# Varying a helical minibinder against MarR

The target is the multiple antibiotic resistance protein MarR: MSDNTSLESIFRLVHSLKRQMSEQIESLDSEIAPMNIRVMKIITKKSPCTAIDIAHFLNRDKAQVTRLINALISQELVKKSPNPEDKRSQLLVLTDKGQEIMSKVSNIDQEMLQRMTKGMADDELEQFQKVANKMAHNLES

The starting design, our first template, is a 67-residue minibinder: SYMERMIAIALSVFLRASELYGKLRAAGGDEELRKKYEDQLMDVAYEAFDLMDQEEEKERRRQRRGQ

The two are predicted to dock like this:
Amino acid sequence: MSDNTSLESIFRLVHSLKRQMSEQIESLDSEIAPMNIRVMKIITKKSPCTAIDIAHFLNRDKAQVTRLINALISQELVKKSPNPEDKRSQLLVLTDKGQEIMSKVSNIDQEMLQRMTKGMADDELEQFQKVANKMAHNLES
Amino acid sequence: SYMERMIAIALSVFLRASELYGKLRAAGGDEELRKKYEDQLMDVAYEAFDLMDQEEEKERRRQRRGQ
């Protein structure tokens, strides 16, 4: 029988993480939200990157993605460059400012991962994994 | 239904992150592999934050209409 207290604890953990990450990201630039970070991460990893690529990765329509991209261009975090393979589309790249912001985000990400597991013994982390795997198995049954 | 969807998002993140964290621990001193799993783990987290924001906005709209 599942324990409602355990599920509530999982929700509180994820919600607390969301709140703290959002606060740290906001301190870098008050106009940056988690979705902006997701877009910039895709641009960094996908080379070459177009608006259609981002829409595909986010499972969002191109109009929504275009508005996100235009906001990032307005903030001087993203810029367009010509697409030598298709003149009807443009490539997206981070500006120097965008790269600097993403470097600071990477530090925030790493710090939070370290904070969440600080002081936890290896057997605690192993038991955590066993419990999570059993929950996943129960949901698949 | 709102709380059920929020708990489902949180549980999904929890389980996906736990698996990736296990892979991160297993990578040991392989810095490139550790960075790969760290990036994937944070991608899962940011996806969940976005889904939770969307559900919160839907709920705020329902509450205003329910008055």
């Amino acid at each position: 029988m599942s324990d409602n207290t355990s599920l509530e604890s999982i929700f509180r953990l994820v919600h607390s993480l969301k709140r703290q990450m959002s606060e740290q990201i906001e301190s870098l630039d008050s106009e940056i939200a988690p979705m902006n970070i997701r877009v910039m991460k895709i641009i960094t990893k996908k080379s070459p990157c177009t608006a259609i690529d981002i829409a595909h990765f986010l499972n969002r329509d191109k109009a929504q993605v275009t508005r996100l991209i235009n906001a990032l261009i307005s903030q001087e975090l993203v810029k367009k460059s010509p697409n030598p393979e298709d003149k009807r589309s443009q490539l997206l790249v981070l500006t120097d400012k965008g790269q600097e912001i993403m470097s600071k985000v990477s530090n925030i990400d790493q710090e939070m991962l370290q904070r969440m597991t600080k002081g936890m013994a290896d057997d605690e982390l192993e038991q955590f994994q066993k419990v999570a795997n059993k929950m996943a198995h129960n949901l698949e049954s | 239904s709102y709380m059920e969807r929020m708990i489902a998002i949180a549980l999904s993140v929890f389980l996906r992150a736990s698996e990736l964290y296990g892979k991160l621990r297993a990578a040991g001193g392989d810095e490139e592999l550790r960075k790969k799993y760290e990036d994937q783990l944070m991608d899962v987290a940011y996806e969940a934050f976005d889904l939770m924001d969307q559900e919160e906005e839907k709920e705020r709209r329902r509450q205003r209409r329910g008055q």

Two binder helices lie against a mostly helical site. Helix 1 covers hydrophobic MarR residues such as Ile10, Phe11 and Phe128. Helix 2 crosses MarR Leu17, Met21 and Leu113 and meets a basic rim of Lys18, Arg38, Lys41, Lys45 and Arg60.

None of these binders was made or tested; structures and outcomes alike are computed. Each mutant is compared with the template, the best design so far, and all changes are in the binder.

## p.Phe49Asp and p.Gln54Tyr

In helix 2, Phe49 rests against MarR Leu17, Lys18, Met21 and Pro34, while Gln54 grazes MarR Arg60. With aspartate and tyrosine in their places, predicted affinity falls. Asp49 forms a salt bridge with MarR Lys18 but loses Leu17, and Tyr54 stays peripheral. The ion pair probably cannot repay the lost hydrophobic packing.

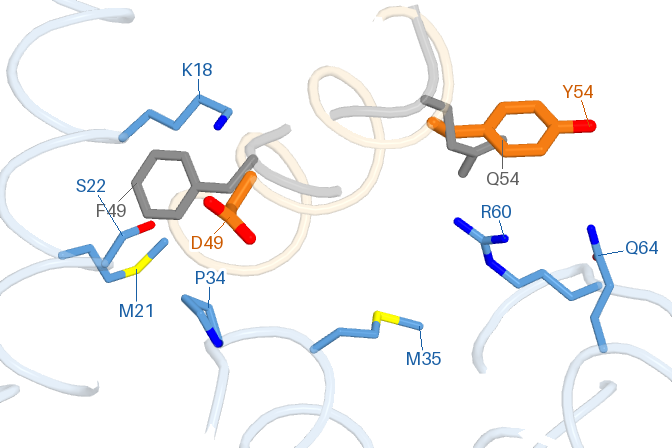
Changes p.Phe49Asp and p.Gln54Tyr, with old side chains gray, new ones orange and MarR residues, including Lys18, Met21 and Arg60, blue. Throughout, dashed lines are the polar contacts of just the one model drawn; the text counts only contacts that most of the models share.

## p.Asp39Leu and p.Gln54Asn

Asp39 and Gln54, both in helix 2, only brush MarR Lys45 and Arg60, respectively. The mutant ranks far worse. It cannot be placed reliably on the target, and such faint original contacts do not explain the size of the drop.

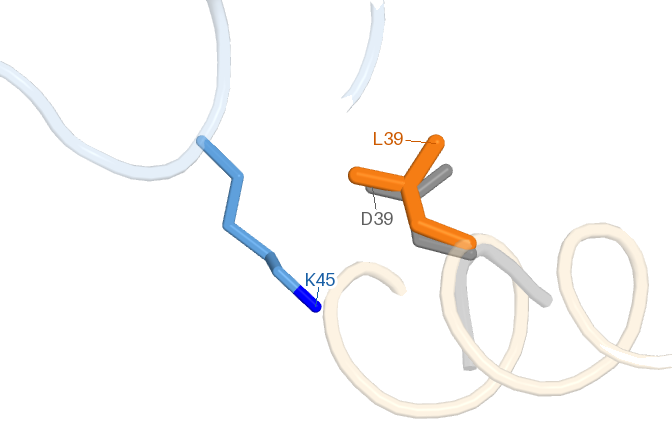
The p.Asp39Leu change beside MarR Lys45.

## p.Asp53Asn

Asp53 in helix 2 makes a salt bridge with MarR Lys18. Swapping it for its neutral counterpart gives a poorer predicted binder. Asn53 still hydrogen-bonds to the lysine and is nearly the same shape, which suggests that the charge itself matters.

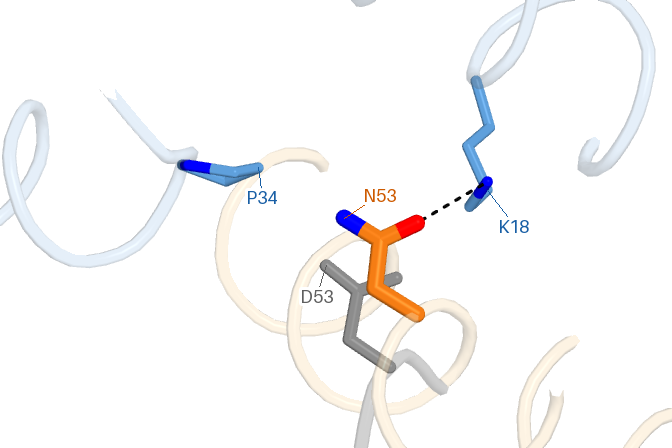
The p.Asp53Asn change with MarR Lys18 and Pro34.

## p.Leu11Phe, p.Tyr46Phe and p.Glu47Gln

Leu11 in helix 1 skims MarR Ile10, Met135 and Leu139. In helix 2, Tyr46 nestles among MarR Ile25, Pro34, Ile37, Arg38 and Lys41 and hydrogen-bonds to Asp109, while Glu47 leans on MarR Arg38. Computed binding goes down sharply, leaving no trustworthy pose. Losing the tyrosine hydroxyl is a plausible cause, but the three changes cannot be separated.

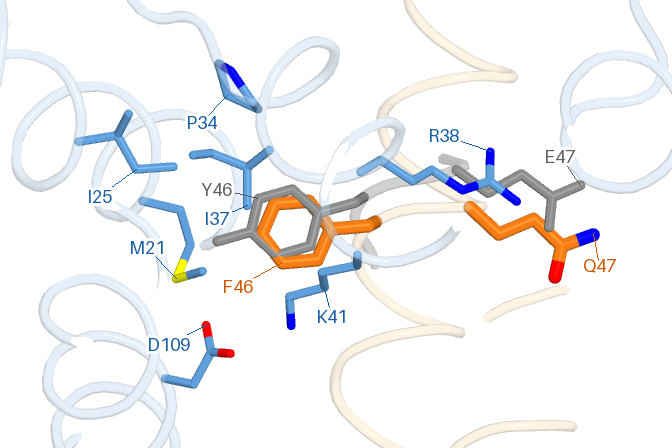
Changes p.Tyr46Phe and p.Glu47Gln near MarR Ile37, Arg38 and Asp109.

## p.Met3Leu, p.Leu15His and p.Glu47Asn

In helix 1, Met3 just reaches MarR Phe11, and Leu15 covers MarR Ala132 and Ala136. Glu47 meets MarR Arg38. This mutant is less likely to bind, by the model. Leu3 has no lasting contact and His15 loses MarR Ala132, although Asn47 gains a hydrogen bond to MarR Arg38. Polar histidine may suit the alanine patch poorly.

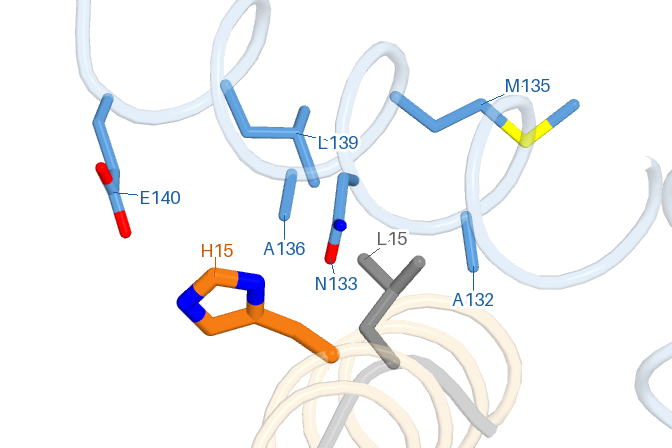
The p.Leu15His change facing MarR Ala132 and Ala136.

## p.Glu38Ile

Glu38 in helix 2 lies against MarR Leu113. With isoleucine here, predicted affinity rises, and the mutant becomes the template. Ile38 contacts MarR Gln110, and the binder's Asp39 now forms salt bridges with MarR Lys41 and Lys45. Removing a negative charge near MarR Asp109 may help this stretch settle.

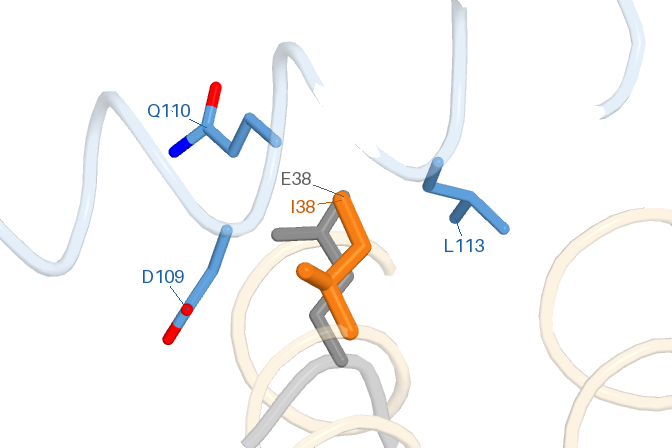
The p.Glu38Ile change with MarR Asp109, Gln110 and Leu113.

## p.Val13Leu and p.Phe49Ala

Val13 in helix 1 lightly touches MarR Val14, while Phe49 covers MarR Leu17, Lys18 and Met21. Enlarging the first and shrinking the second yields a far poorer predicted binder, with no dependable pose. The missing ring is the likelier cause, since a methyl group cannot fill its space.

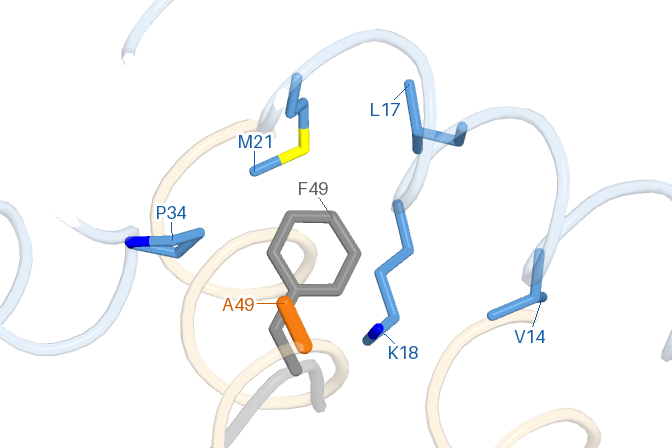
The p.Phe49Ala change near MarR Leu17, Lys18 and Met21.

## p.Ala10Phe and p.Asp39Gln

Ala10 in helix 1 sits against MarR Ile10, Phe11 and Val14, and Asp39 pairs with MarR Lys41 and Lys45. The mutant ranks worse. Phe10 reaches the same partners as alanine, while Gln39 loses the salt bridges. The binder's Phe14 and Leu15 also shed contacts, so crowding along helix 1 may add to the cost of the lost charge.

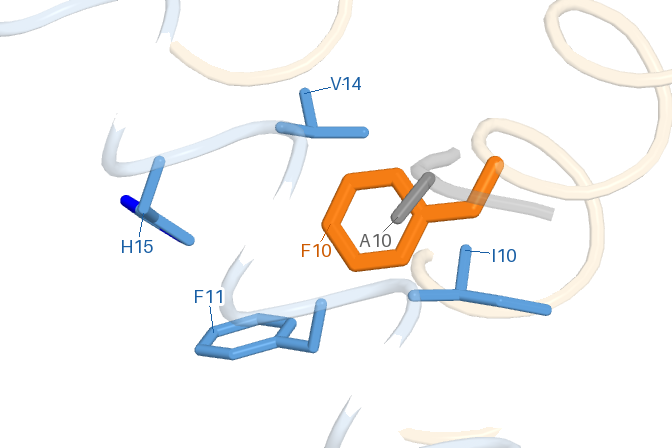
The p.Ala10Phe change against MarR Ile10, Phe11 and Val14.

## p.Met3Thr, p.Ser18Ala and p.Arg25Glu

Along helix 1, Met3 grazes MarR Phe11, and Ser18 grazes MarR Gln129, Ala132 and Asn133. Arg25 pairs with MarR Asp122 and rests on Leu125. Predicted affinity falls steeply. Thr3 makes no stable contact, Ala18 meets MarR Phe128 and Ala132, and Glu25 keeps neither old partner, hydrogen-bonding to MarR Gln129 instead. Reversing a charge beside an acidic patch probably does much of the damage.

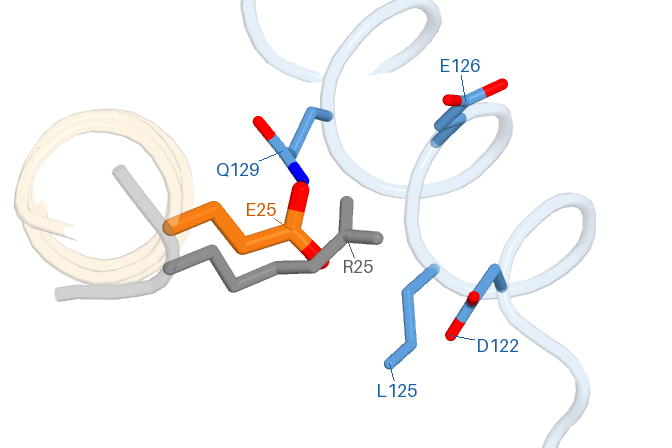
The p.Arg25Glu change with MarR Asp122, Leu125, Glu126 and Gln129.

## p.Leu24Glu, p.Asp43Trp and p.Asp50Val

Leu24 in helix 1 brushes MarR Leu113. In helix 2, Asp43 forms salt bridges with MarR Lys41 and Lys45, as Asp50 does with MarR Arg38 and Arg60. Computed binding goes down. Glu24 has no steady partner, Trp43 lies against MarR Arg38, Lys41 and Ile42, and Val50 meets MarR Pro34 and Met35. This packing apparently cannot replace the lost salt bridges, which include those of the binder's Asp39.

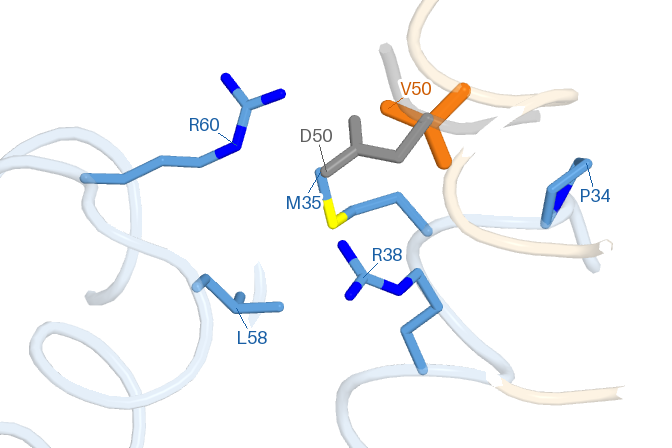
The p.Asp50Val change among MarR Pro34, Met35, Arg38 and Arg60.

## p.Ile7Tyr and p.Val13Ala

In helix 1, Ile7 contacts MarR Leu7, and Val13 hardly reaches MarR Val14. The mutant is more likely to bind, by the model, and both changes join the template. Tyr7 lies against MarR Glu8 and Phe11, Ala13 has no regular contact, and the binder's Phe14 gains MarR Leu13. The broad ring may supply the benefit, though the smaller alanine could also help the helix seat.

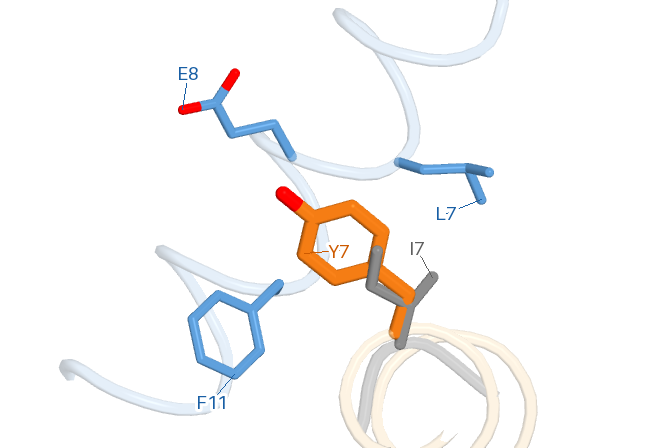
The p.Ile7Tyr change beside MarR Leu7, Glu8 and Phe11.

## p.Leu41Ser and p.Phe49Ala

On helix 2, Leu41 touches MarR Leu113, and Phe49 spans MarR Leu17, Lys18 and Met21. With both shortened, the design ranks far worse. Ser41 loses hold of the target, and Ala49 retains only MarR Lys18. Stripping hydrophobic cover from two places is the likely reason.

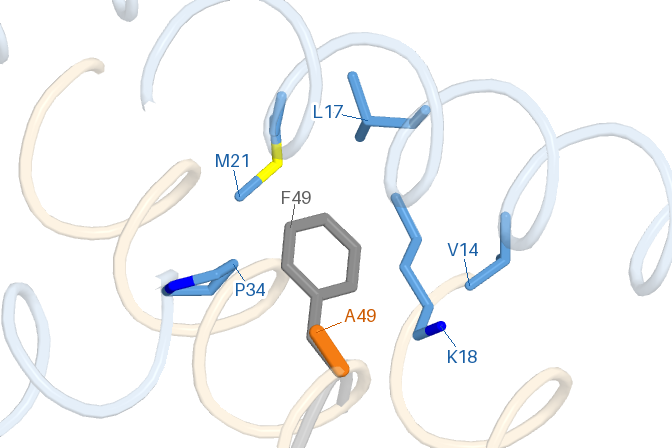
The p.Phe49Ala change with MarR Val14, Leu17, Lys18 and Met21.

## p.Ser12Asp, p.Leu24Val and p.Met42Phe

Ser12 and Leu24 in helix 1 have no consistent target contact, whereas Met42 in helix 2 meets MarR Met21 and Asp109. Computed binding goes up, and all three changes are carried forward. Phe42 keeps those partners and adds MarR Met112 and Leu113. Asp12 stays clear and Val24 only skims MarR Leu113, so better hydrophobic filling by the ring is the likeliest explanation, though it is not tested alone.

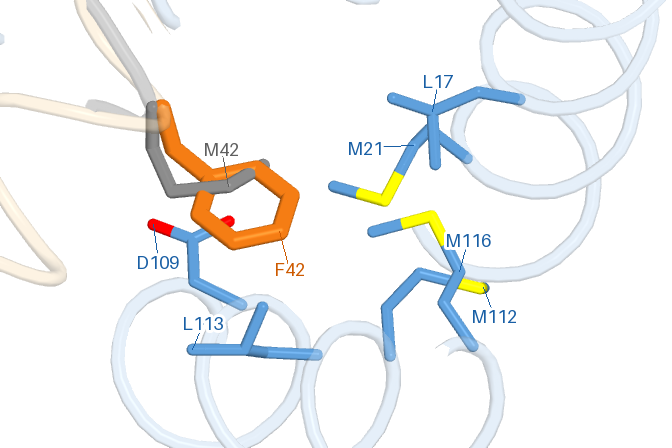
The p.Met42Phe change amid MarR Met21, Asp109, Met112 and Leu113.

## p.Phe14Ile and p.Phe49Tyr

Phe14 in helix 1 fits against MarR Ile10, Leu13 and Phe128, and Phe49 against MarR Leu17, Lys18 and Met21. The mutant is a much poorer predicted binder. Ile14 trades MarR Leu13 and Phe128 for Val14, while Tyr49 trades MarR Leu17 and Met21 for Pro34. Isoleucine may lack the reach, and the tyrosine hydroxyl may resist burial.

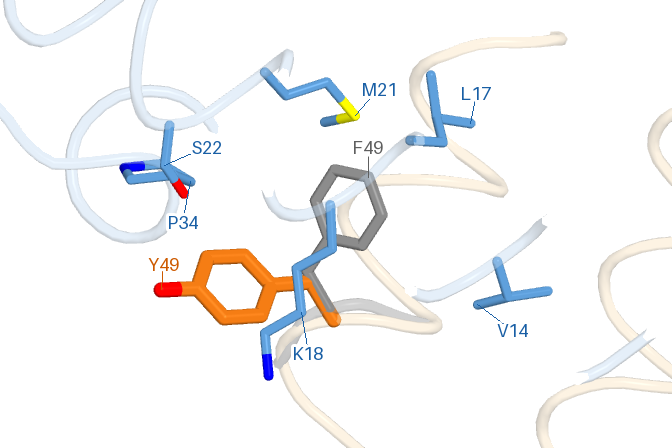
The p.Phe49Tyr change near MarR Leu17, Lys18, Met21 and Pro34.

## p.Asp50Ser

Asp50 touches MarR Met35 and pairs with Arg38 and Arg60. With serine, predicted affinity is about the same, and the template stays. Ser50 hydrogen-bonds to MarR Arg38 and contacts Pro34 and Met35. These interactions seem to compensate for salt bridges that may add little on their own.

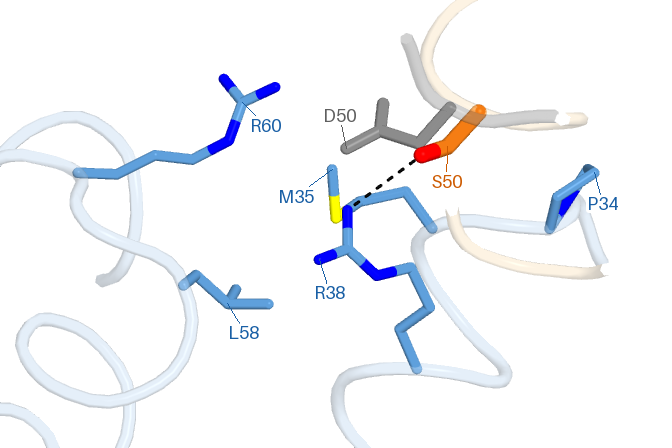
The p.Asp50Ser change with MarR Pro34, Met35, Arg38 and Arg60.

## p.Met6Tyr

Met6, early in helix 1, rests on MarR Phe11. The tyrosine mutant ranks worse. Tyr6 gives up that contact and only grazes MarR His15, suggesting that flexible methionine follows this surface better than a rigid ring does.

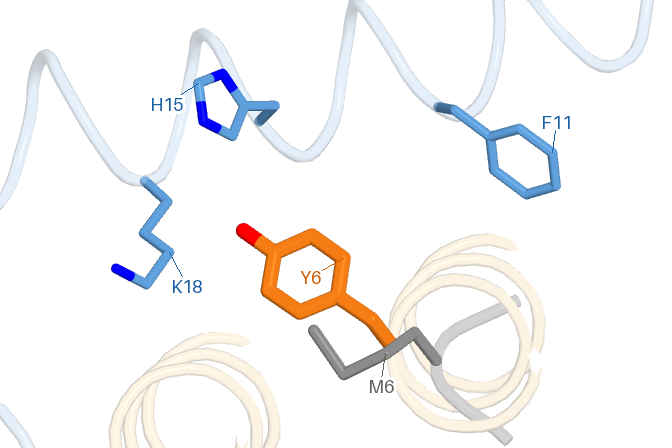
The p.Met6Tyr change beside MarR Phe11, His15 and Lys18.

## p.Phe42Tyr, p.Tyr46Phe and p.Met52Phe

Along helix 2, Phe42 contacts MarR Met21, Asp109, Met112 and Leu113, Tyr46 hydrogen-bonds to MarR Asp109, and Met52 covers MarR Phe11, Val14 and Lys18. By the model, this mutant is far less likely to bind. Tyr42 hydrogen-bonds to the backbone of MarR Asp109 and Leu113, Phe46 keeps its packing without the hydrogen bond, and Phe52 retains methionine's partners. The lost hydroxyl at 46 is again a suspect, although burying one at 42 or adding bulk at 52 could also cost.

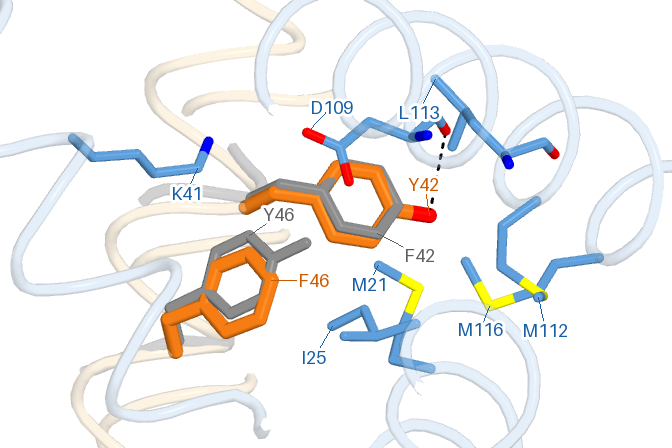
Changes p.Tyr46Phe and p.Phe42Tyr around MarR Met21, Asp109 and Leu113.

## p.Leu20Tyr and p.Phe49Gln

Leu20 in helix 1 has no steady partner on the target, while Phe49 sits on MarR Leu17, Lys18 and Met21. Computed binding goes down a long way. Tyr20 remains out of contact. Gln49 hydrogen-bonds to MarR Ser22 but leaves Leu17 and Met21, so a polar bond again looks a poor substitute for hydrophobic packing.

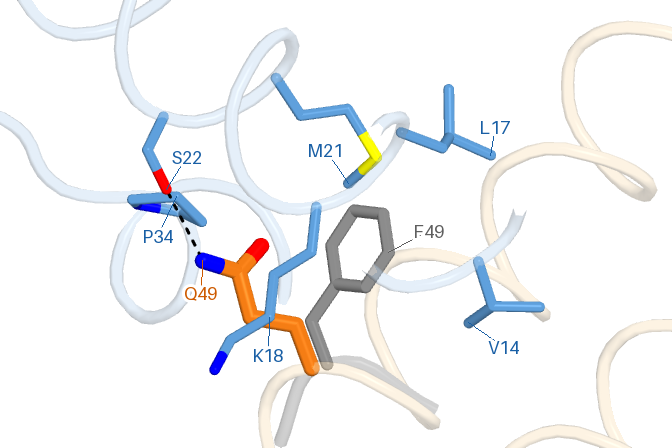
The p.Phe49Gln change with MarR Leu17, Met21 and Ser22.

## p.Arg25Tyr and p.Ile38Tyr

Arg25 holds both the side chain and the backbone of MarR Asp122 and leans on Leu125. Ile38 contacts MarR Asp109, Gln110 and Leu113. With tyrosine at both positions, predicted affinity falls. Tyr25 makes no lasting contact and Tyr38 keeps only MarR Leu113, so either loss could be responsible.

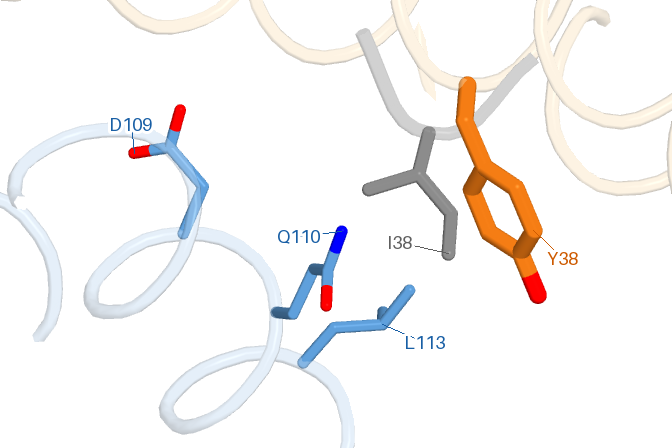
The p.Ile38Tyr change near MarR Asp109, Gln110 and Leu113.

## What MarR wants from a binder

The best design overall combines p.Ile7Tyr, p.Ser12Asp, p.Val13Ala, p.Leu24Val, p.Glu38Ile and p.Met42Phe. It ranks far better than the start, and its interface is predicted with confidence.

Its sequence is: SYMERMYAIALDAFLRASELYGKVRAAGGDEELRKKYIDQLFDVAYEAFDLMDQEEEKERRRQRRGQ

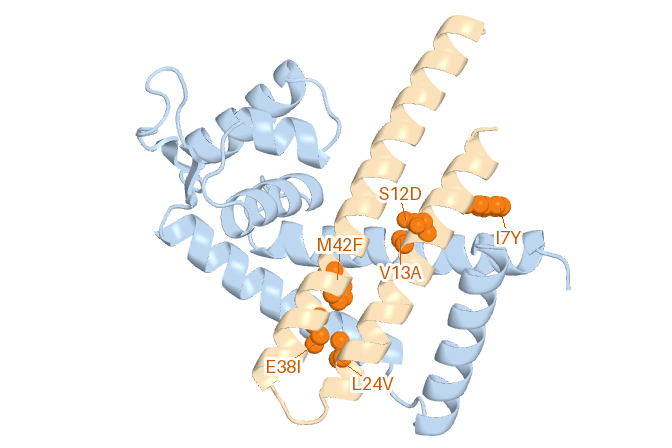
The whole final complex, with MarR pale blue, the binder pale orange and side chains that differ from the start as orange spheres.

The predictions favor an aromatic core on binder helix 2: Phe42 against MarR Met21, Met112 and Leu113, Tyr46 with its hydroxyl on MarR Asp109, and Phe49 over MarR Leu17 and Met21. Every mutant replacing Tyr46 or Phe49 ranks worse, though each carries other changes too. At position 38, isoleucine outranks glutamate in a direct comparison.

On helix 1, they favor hydrophobic side chains matched to the available space: flexible Met6, broad Tyr7 and small Ala10 around MarR Phe11, then Phe14 reaching MarR Phe128, and Leu15 covering MarR Ala132 and Ala136.

At the edges, they favor complementary charges: Arg25 opposite MarR Asp122, Asp53 opposite MarR Lys18, and probably Asp39 and Asp43 opposite MarR Lys41 and Lys45. Not every salt bridge counts equally, since position 50 tolerates serine. By the model, the things to avoid are small or polar residues at 49, bulky rings at 6 and perhaps 10, and the loss of charge at 53 or its reversal at 25.